# Fitting an antibody to the charged helices of COA8

A helical surface rich in lysine, arginine, glutamate and aspartate is an awkward thing to bind. Its charged groups are comfortable in water, so a binder that covers them must replace the interactions they give up, and opposite charges lie close together. The site considered here, on human cytochrome c oxidase assembly factor 8 (COA8), poses this problem.

Target sequence: APERGAERRDTAPSGVSRFCPPRKSCHDWIGPPDKYSNLRPVHFYIPENESPLEQKLRKLRQETQEWNQQFWANQNLTFSKEKEEFIHSRLKTKGLGLRTESGQKATLNAEEMADFYKEFLSKNFQKHMYYNRDWYKRNFAITFFMGKVALERIWNKLKQKQKKRSN

Starting antibody Fv: VH: EVQLVESGGGLVQPGRSLRLSCAASGFTFSSYGMNWVRQAPGKGLEWVSYISGSGGSTSYADSVQGRFTISRDNGKNSLYLQMNSLRAEDTALYFCARDTEYGSWSFDYWGQGTMVTVSS VL: QSELTQPRSVSGSPGQSVTISCTGTSSNIGAGYDVHWYQQHPGKAPKLLISDNSNRPSGVPDRFSGSKSGNTASLTISGLQAEDEADYYCQSYDSSLDAYVFGTGTDVTVL

Predicted structure:
């Protein structure tokens, strides 16, 4: 049974490079986590007789994946950078160094870090609001096109059955 | 209010290069694919190039393949068209156009265009 | 180069109906790709008039309607008005070119 290809064997290299799928795959399949977004890409199969609706669905899913990966890669980078800056600023305010006497990175407790998370979310509120709206719009559209493709396949199966009888 | 404003057109000699820009506002730019469409004086519309919302997918008309490069900067809400090795037949009014919401593959908002003239 | 074929011009009197055809090939309209329509007044940018064969975007009067059958799409303007005098273009996708394609354009004149 073909479908999203979620559980093909994962032989891809870990961590830092583009995954290169097998050329002969007849199924969608999932690659290793993207270095920057931490999302696992889906690699889409293109059938030989792809209909216009099937093509639109595939391209919509591909673009949605790329859009989502780009958003989270950018947010993860910004989050990490601002988190380190916040920690360093607060340690300086407390008169503490960046490392403990044992040489380990100095940290802030969970209550202190909660201030960072609140500031980060507040600063990025509008961006995340639009992301959430667009995420729901994209997933609704994908679901809609999946339904249209399913109906198209049923119709084509009935046409083939009818044609077979007349021959 | 969705707005698209093209700039960078002008008079240029054949073989030279020109870079067009399109400033977008009034919508979440990174969520929409974008297109360049051109119209030679007194002629019809001709699609030139497409770029996906993320920038990960591009395509070009055969007439410009290898000479033109579409790009975008989602941080600046800007679309670009780098036009190299310009020819007289590239003379046209160049529009940027927003690709419609998911799955329609049509152009729902257009700028007013920027004129490119390629002449000796 | 593949273009969608449209009549060069169409005319009608106010209140009449006019229909503009858009004929493609087996690699675009005939393959099942949707057709979209644009209106362009002189000196203005095109405006999306009909999407997905028959859908009217918000703000488009209901006197504009579209349909598609086989290799051919049609735009019908019922109750023609003076402001409908413009150029009209169809557009689709062509799988053999992997490209958007426009029609040749139709000049609508209101007599």
């Amino acid at each position: 049974a073909p479908e999203r290809g979620a559980e093909r064997r994962d032989t891809a290299p870990s961590g830092v490079s583009r995954f290169c799928p097998p050329r002969k795959s007849c199924h969608d399949w999932i690659g290793p986590p993207d270095k920057y977004s931490n999302l696992r890409p889906v690699h889409f199969y293109i059938p030989e007789n792809e209909s216009p609706l099937e093509q639109k669905l595939r391209k919509l899913r591909q673009e949605t994946q790329e859009w989502n990966q780009q958003f989270w890669a950018n947010q993860n980078l910004t989050f990490s950078k601002e988190k380190e800056e916040f920690i360093h600023s607060r340690l300086k305010t407390k008169g503490l160094g960046l490392r403990t006497e044992s040489g380990q990175k100095a940290t802030l407790n969970a209550e202190e870090m909660a201030d960072f998370y609140k500031e980060f979310l507040s600063k990025n509120f509008q961006k995340h609001m639009y992301y959430n709206r667009d995420w729901y719009k994209r997933n609704f559209a994908i679901t809609f096109f999946m339904g249209k493709v399913a109906l198209e396949r049923i119709w084509n199966k009935l046409k083939q059955k009818q044609k077979k009888r007349s021959n | 209010e969705v707005q698209l404003v093209e700039s960078g057109g002008g008079l240029v000699q054949p073989g030279r290069s020109l870079r067009l820009s399109c400033a977008a506002s009034g919508f979440t730019f990174s969520s929409y694919g974008m297109n360049w469409v051109r119209q030679a004086p007194g002629k019809g519309l001709e699609w030139v190039s497409y770029i996906s919302g993320s920038g990960g997918s591009t395509s070009y008309a055969d007439s410009v393949q290898g000479r033109f490069t579409i790009s975008r900067d989602n941080g600046k809400n800007s679309l670009y068209l780098q036009m190299n090795s310009l020819r007289a037949e590239d003379t046209a009014l160049y529009f940027c156009a927003r690709d419609t919401e998911y799955g329609s593959w049509s152009f729902d908002y257009w700028g007013q265009g920027t004129m490119v003239t390629v002449s000796s | 180069q593949s273009e969608l074929t449209q009549p060069r011009s169409v005319s009608g009197s106010p209140g009449q109906s006019v229909t503009i055809s858009c004929t493609g090939t087996s690699s675009n309209i005939g393959a099942g790709y949707d057709v979209h329509w644009y209106q362009q007044h002189p000196g203005k940018a095109p405006k999306l008039l009909i999407s997905d064969n028959s859908n009217r975007p918000s703000g488009v009067p209901d006197r504009f309607s579209g349909s598609k059958s086989g290799n051919t799409a049609s735009l019908t303007i019922s109750g023609l008005q003076a402001e409908d005098e413009a150029d009209y273009y169809c557009q689709s996708y062509d799988s053999s070119l992997d490209a958007y394609v426009f029609g040749t354009g139709t000049d609508v004149t209101v007599l």

All structures and binding effects described here come from computational prediction, not from measurement. Binder residues carry H: or L: for the heavy or light chain, and residues without a prefix belong to the target. Numbering runs sequentially along each chain and follows no antibody scheme.

At the start, CDR-H1 meets R133 and D134, while CDR-H2 lies along E63, E66 and Q70. CDR-H3 reaches both the helix bearing K56 and the one bearing K137, and the light chain contacts P52, Q55, K56 and K59.

## Round 1: H:G33→A / H:W105→F

H:G33, in CDR-H1, has no lasting target contact, whereas H:W105, in CDR-H3, rests against Q55, K56 and K59. In the prediction, this pair seems to hurt binding badly, and the starting design stays. No reliable pose emerges. A phenyl ring may cover too little of the surface that the indole occupied, or the added methyl may crowd the loops.

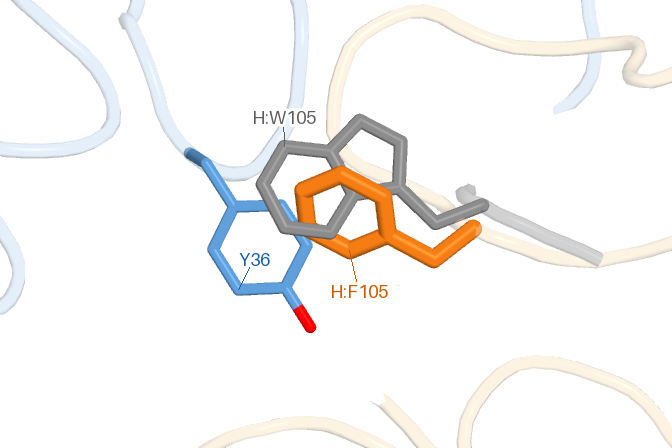
H:W105→F near target Y36, with the old binder laid onto the new pose, the old side chain gray, the new one orange and the target blue. In every panel, a dashed line is a polar contact in that particular model; the text goes by what most predictions agree on, which may be fewer bonds.

## Round 2: H:G53→S / H:R98→K / H:Y102→W

The backbone of H:G53, in CDR-H2, hydrogen-bonds to E63. In CDR-H3, H:R98 has no steady contact and H:Y102 lies against K137, R138 and A141. The model says these changes strengthen the interface, giving a new best design so far.

H:S53 only grazes E63, W67, Q70 and R138, H:W102 brushes A141 and F145, and H:K98 stays off the target. E63 trades its hydrogen bonds with H:S52 and H:S54 for one with H:Y50 and for packing against H:S52. That rearrangement may help, but no single change can take the credit.

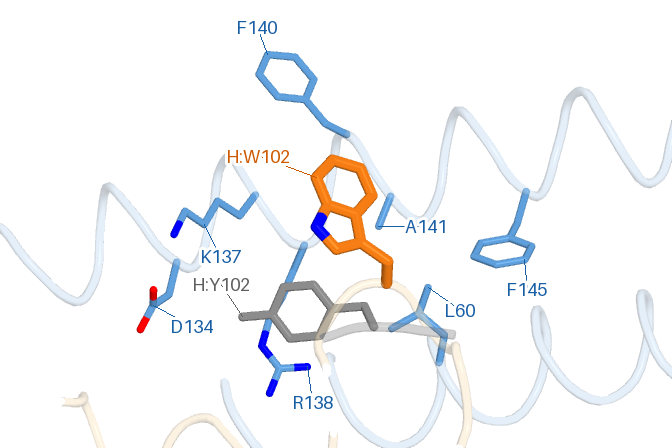
H:Y102→W among target L60, K137, R138, A141 and F145.

## Round 3: L:D98→E

L:D98, in CDR-L3, now only skims K59. The binder bearing the longer acid is predicted to engage the target about as tightly as the best design so far, and is not kept. L:E98 finds no regular partner, which suggests that the marginal contact contributes little.

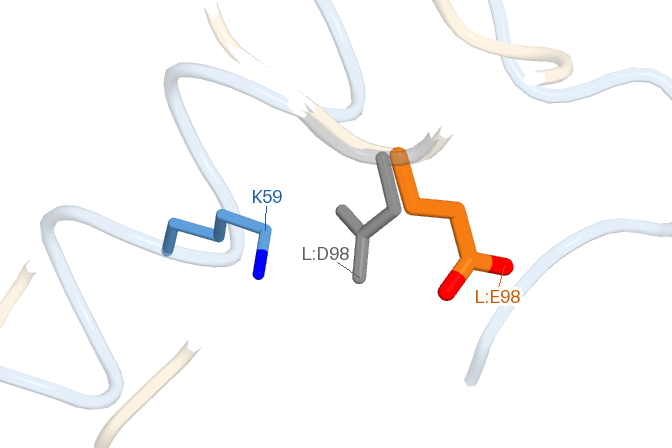
L:D98→E near target K59.

## Round 4: H:E101→Y / H:W102→Y

In CDR-H3, H:E101 forms a salt bridge with K137, and H:W102 lightly touches A141 and F145. These changes seem to hurt predicted binding slightly and are dropped. H:Y101 merely grazes K137, H:Y102 packs against it, and framework residue H:N74 loses its hydrogen bond to Q70. Giving up the charge pair is a plausible cost.

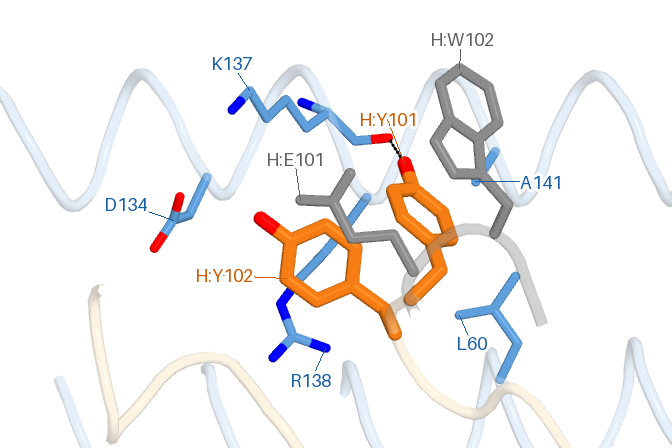
H:E101→Y / H:W102→Y near target D134, K137 and R138, with the old binder laid onto the new pose.

## Round 5: H:T100→Y / H:S106→A

Neither CDR-H3 residue has a persistent target contact. According to the model, the pair strengthens the interface, and both changes carry forward. The new residues also stay off the target, although L:Y33 gains packing against Q55. An indirect effect on loop shape is possible.

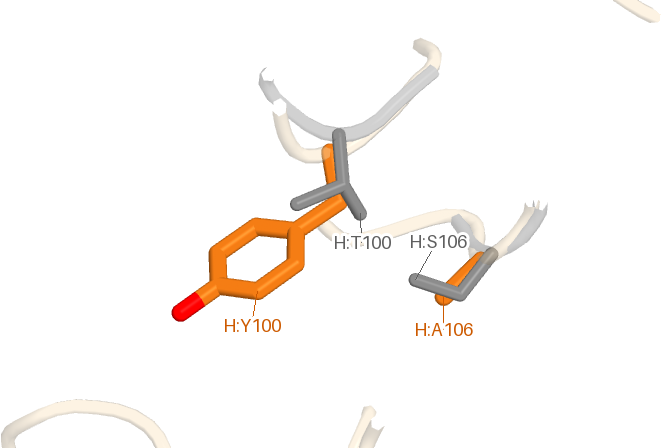
H:T100→Y / H:S106→A, with no target residue close enough to draw.

## Round 6: H:T28→E / H:S52→Y / H:S57→H / H:G103→Q

These changes span the heavy-chain CDRs. H:T28 hydrogen-bonds to R133, H:S52 and H:S57 to E66, and the H:G103 backbone to K56. H:S52 also rests on E63. This binder is predicted to engage the target far less tightly than the best design so far, and is discarded. Its placement is too uncertain to read contacts from. Every change enlarges a small interface residue, so crowding is a reasonable guess.

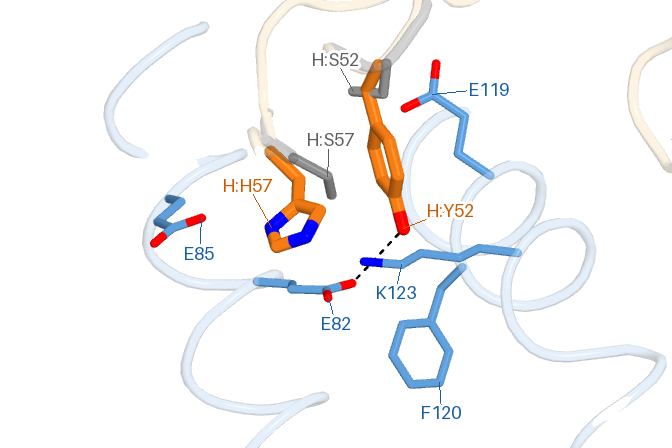
H:S52→Y / H:S57→H with target E82, E85, E119, F120 and K123, the old binder laid onto the new pose.

## Round 7: H:S59→E / H:Y100→F / H:W102→Y / H:A106→S / L:D98→E

H:W102 by now packs against L60, D134, K137 and R138, and L:D98 grazes K59. H:S59, in CDR-H2, has no steady contact, nor do H:Y100 and H:A106. The set seems to help predicted binding and becomes the best design so far.

H:Y102 lies against L60, K137 and R138, while the other new residues make no lasting contact. H:S31 gains a hydrogen bond to R133 and loses its backbone bond to R138, and H:N74 releases Q70. These shifts do not clearly explain the gain.

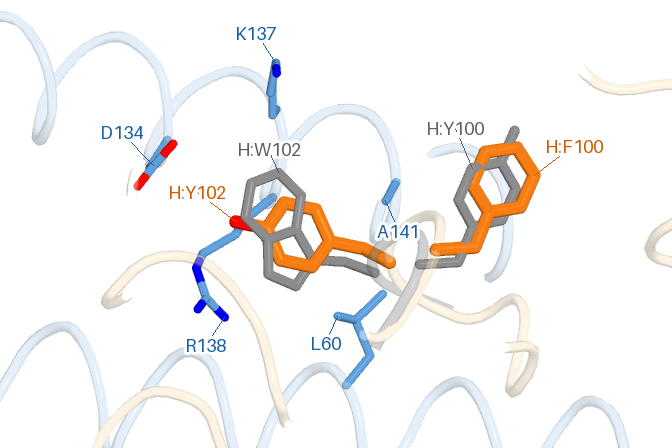
H:W102→Y / H:Y100→F with target L60, D134, K137 and R138.

## Round 8: H:Y102→F

This removes the hydroxyl from the ring lying on L60, K137 and R138. The model leaves the interface about as strong as before, so tyrosine stays. H:F102 still covers K137 and R138, though not L60. H:S31 switches its hydrogen bonding from R133 to R138, H:N74 regains Q70, and some CDR-H2 contacts lapse. The hydroxyl appears dispensable.

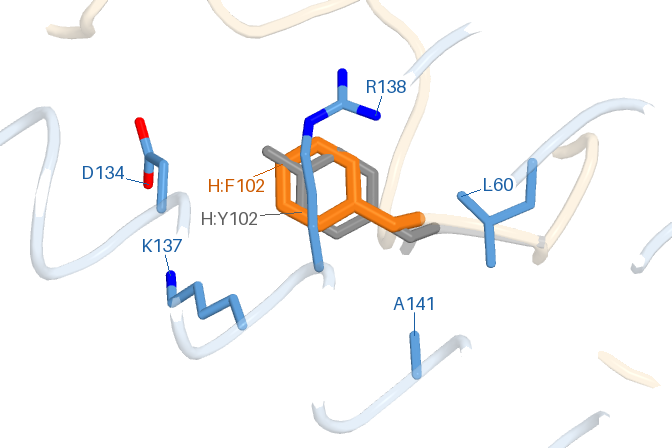
H:Y102→F beside target L60, K137 and R138.

## Round 9: H:Y102→F / L:G30→E

The same ring change is joined by an acid at L:G30, a CDR-L1 residue without steady target contact. The resulting binder is expected to hold the target about as tightly as the best design so far, and is set aside. H:F102 rests on D134, K137 and R138. L:E30 finds no partner, which may be why it adds nothing evident.

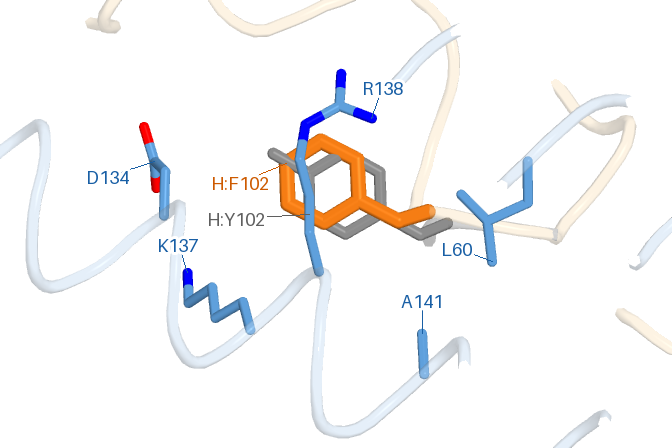
H:Y102→F with target D134, K137 and R138.

## Round 10: H:S31→D

H:S31, in CDR-H1, hydrogen-bonds to R133 and D134. In the model, aspartate seems to hurt binding severely, and serine stays. There is no dependable pose to inspect. Aspartate might attract R133, but it cannot donate a hydrogen bond as the hydroxyl does, and it probably repels D134.

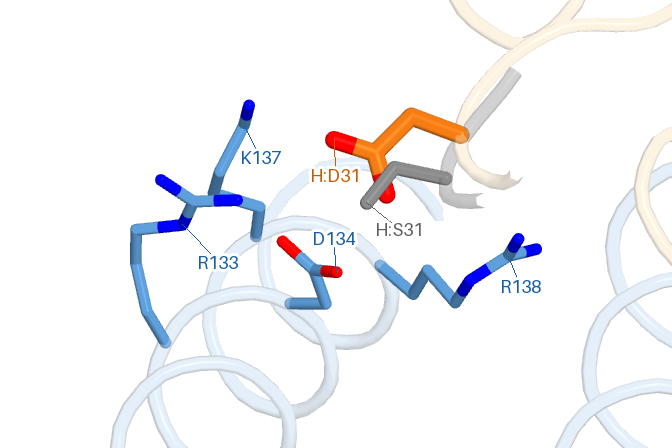
H:S31→D near target R133, D134, K137 and R138.

## Round 11: H:Y102→F / L:E98→D

H:Y102 contacts L60, K137 and R138, while L:E98 has no regular partner. The model says the pair leaves interface strength essentially intact, and neither change is adopted. H:F102 packs against K137 and R138, and L:D98 remains unengaged. As in round 3, the length of this acid appears unimportant.

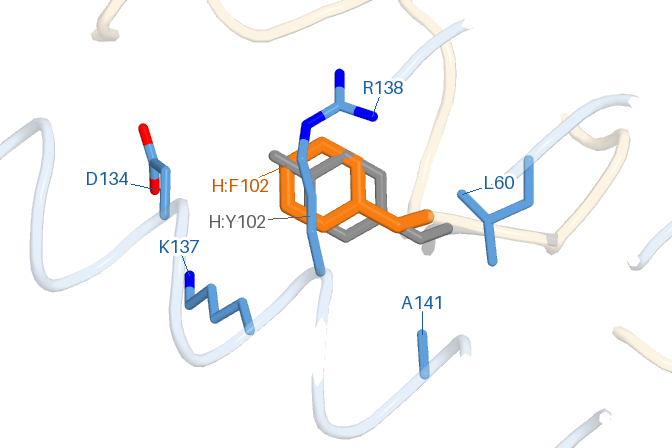
H:Y102→F among target L60, K137, R138 and A141.

## Round 12: H:Y102→F / L:N55→E / L:Y100→H

H:Y102 again starts on L60, K137 and R138. L:N55, in CDR-L2, and L:Y100, in CDR-L3, have no steady contacts. The binder bearing these changes is predicted to engage the target more tightly than the best design so far, and replaces it.

H:F102 covers D134, K137 and R138, and neither new light-chain residue settles on the target. Hydrogen bonds shift much as in round 8, and H:G103 loses its backbone bond to K56. Since H:Y102→F alone is neutral, one or both light-chain changes probably contribute, perhaps through long-range charge or loop support. The contacts do not show how.

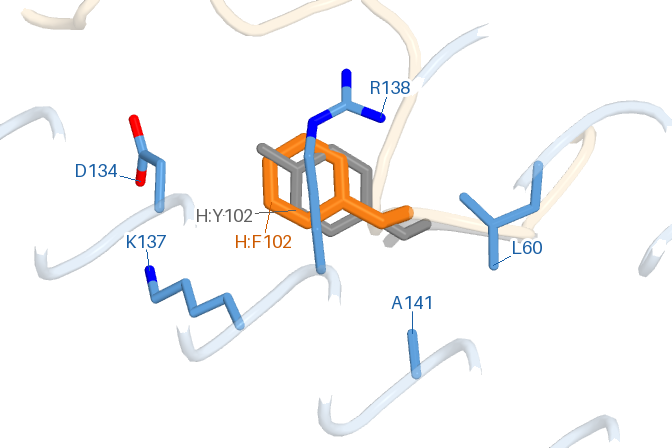
H:Y102→F alongside target D134, K137, R138 and A141.

## Round 13: H:F100→Y / L:G30→E / L:E98→D

None of these loop residues holds a target contact. The changes seem not to matter for predicted binding and are left behind. Their replacements make no steady contact either, consistent with some tolerance at these positions.

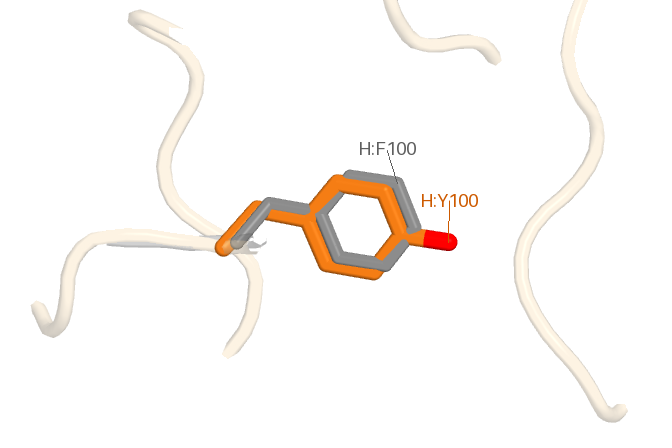
H:F100→Y, with no target residue near enough to show.

## Round 14: H:G103→S

H:G103, in CDR-H3, lightly touches K56, L60 and F145. The model finds the interface about equally strong, so glycine stays. H:S103 packs against F145 and makes a backbone hydrogen bond to K56, but H:S53 loses its bond to R138. The gains and the loss may cancel.

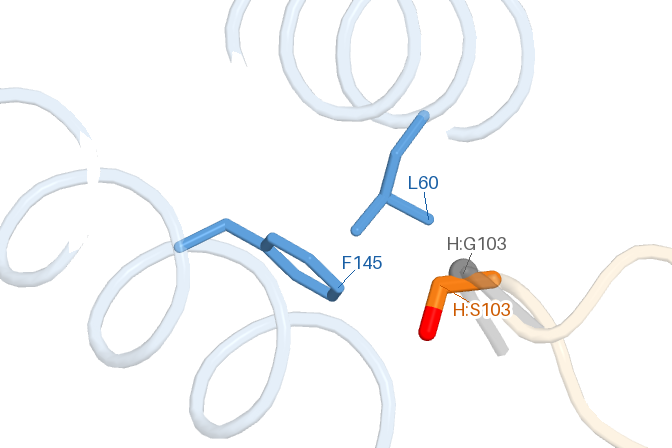
H:G103→S near target L60 and F145.

## Round 15: H:S31→K

H:S31 now hydrogen-bonds to D134 and, through its backbone, to R138. The lysine variant is predicted to engage the target far less tightly than the best design so far, and is rejected.

H:K31 forms a salt bridge with D134 but sits close to the positive R133 and K137. Although CDR-H2 gains some contacts, the H:T28 bond to R133 is lost, as is a salt bridge that H:E59 has by now formed with K59. Together with round 10, this suggests that either charge at H:31 meets a repelling neighbor.

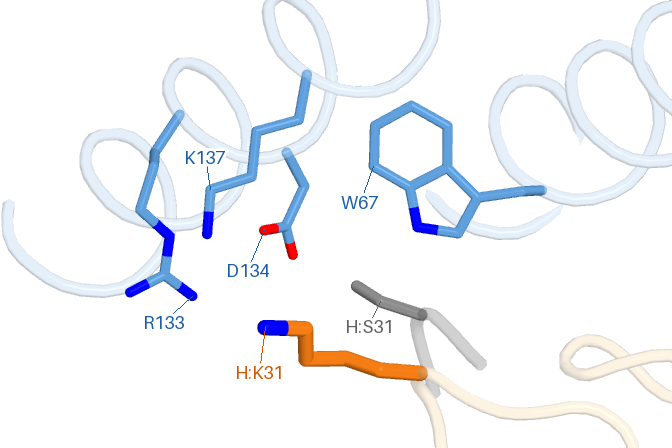
H:S31→K among target W67, R133, D134 and K137.

## The final design

The overall best comes from round 12, and its predicted binding is far better than that of the start. It carries H:G53→S / H:S59→E / H:R98→K / H:T100→F / H:Y102→F / L:N55→E / L:D98→E / L:Y100→H.

Final sequence: VH: EVQLVESGGGLVQPGRSLRLSCAASGFTFSSYGMNWVRQAPGKGLEWVSYISSSGGSTEYADSVQGRFTISRDNGKNSLYLQMNSLRAEDTALYFCAKDFEFGSWSFDYWGQGTMVTVSS VL: QSELTQPRSVSGSPGQSVTISCTGTSSNIGAGYDVHWYQQHPGKAPKLLISDNSERPSGVPDRFSGSKSGNTASLTISGLQAEDEADYYCQSYDSSLEAHVFGTGTDVTVL

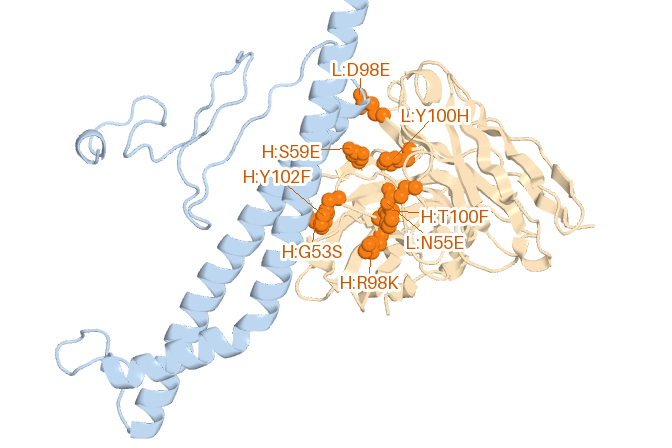
The final complex, with the target pale blue, the binder pale orange and side chains that differ from the start as orange spheres.

## What this target wants from a binder

The predictions favor aromatic rings in CDR-H3 laid across long target side chains, whose hydrocarbon stems offer a packing surface. In the confidently modelled final interface, H:W105 covers Q55, K56 and K59, and H:F102 covers D134, K137 and R138. Tyrosine serves about as well at H:102 in a direct comparison. L:Y33 adds another ring against P52 and Q55.

Acids pair with the target lysines: L:D34 and L:D52 with K56, and H:E59 with K59. Keeping H:E101 also looks prudent. Where the charges are mixed, the predictions favor small, neutral hydrogen-bonding residues, most clearly H:S31, with H:T28 nearby on R133. H:Y50, the serines at H:52 to H:54 and H:N74 complete the polar contacts to E63, E66, Q70 and R138.

The predictions argue against aspartate or lysine at H:31. They also disfavor enlarging several small contact residues at once, and the pair H:G33→A / H:W105→F, though the responsible change is unknown in both cases. Every predicted gain comes from a combination that includes residues without steady target contact, so the positions around the interface deserve attention too.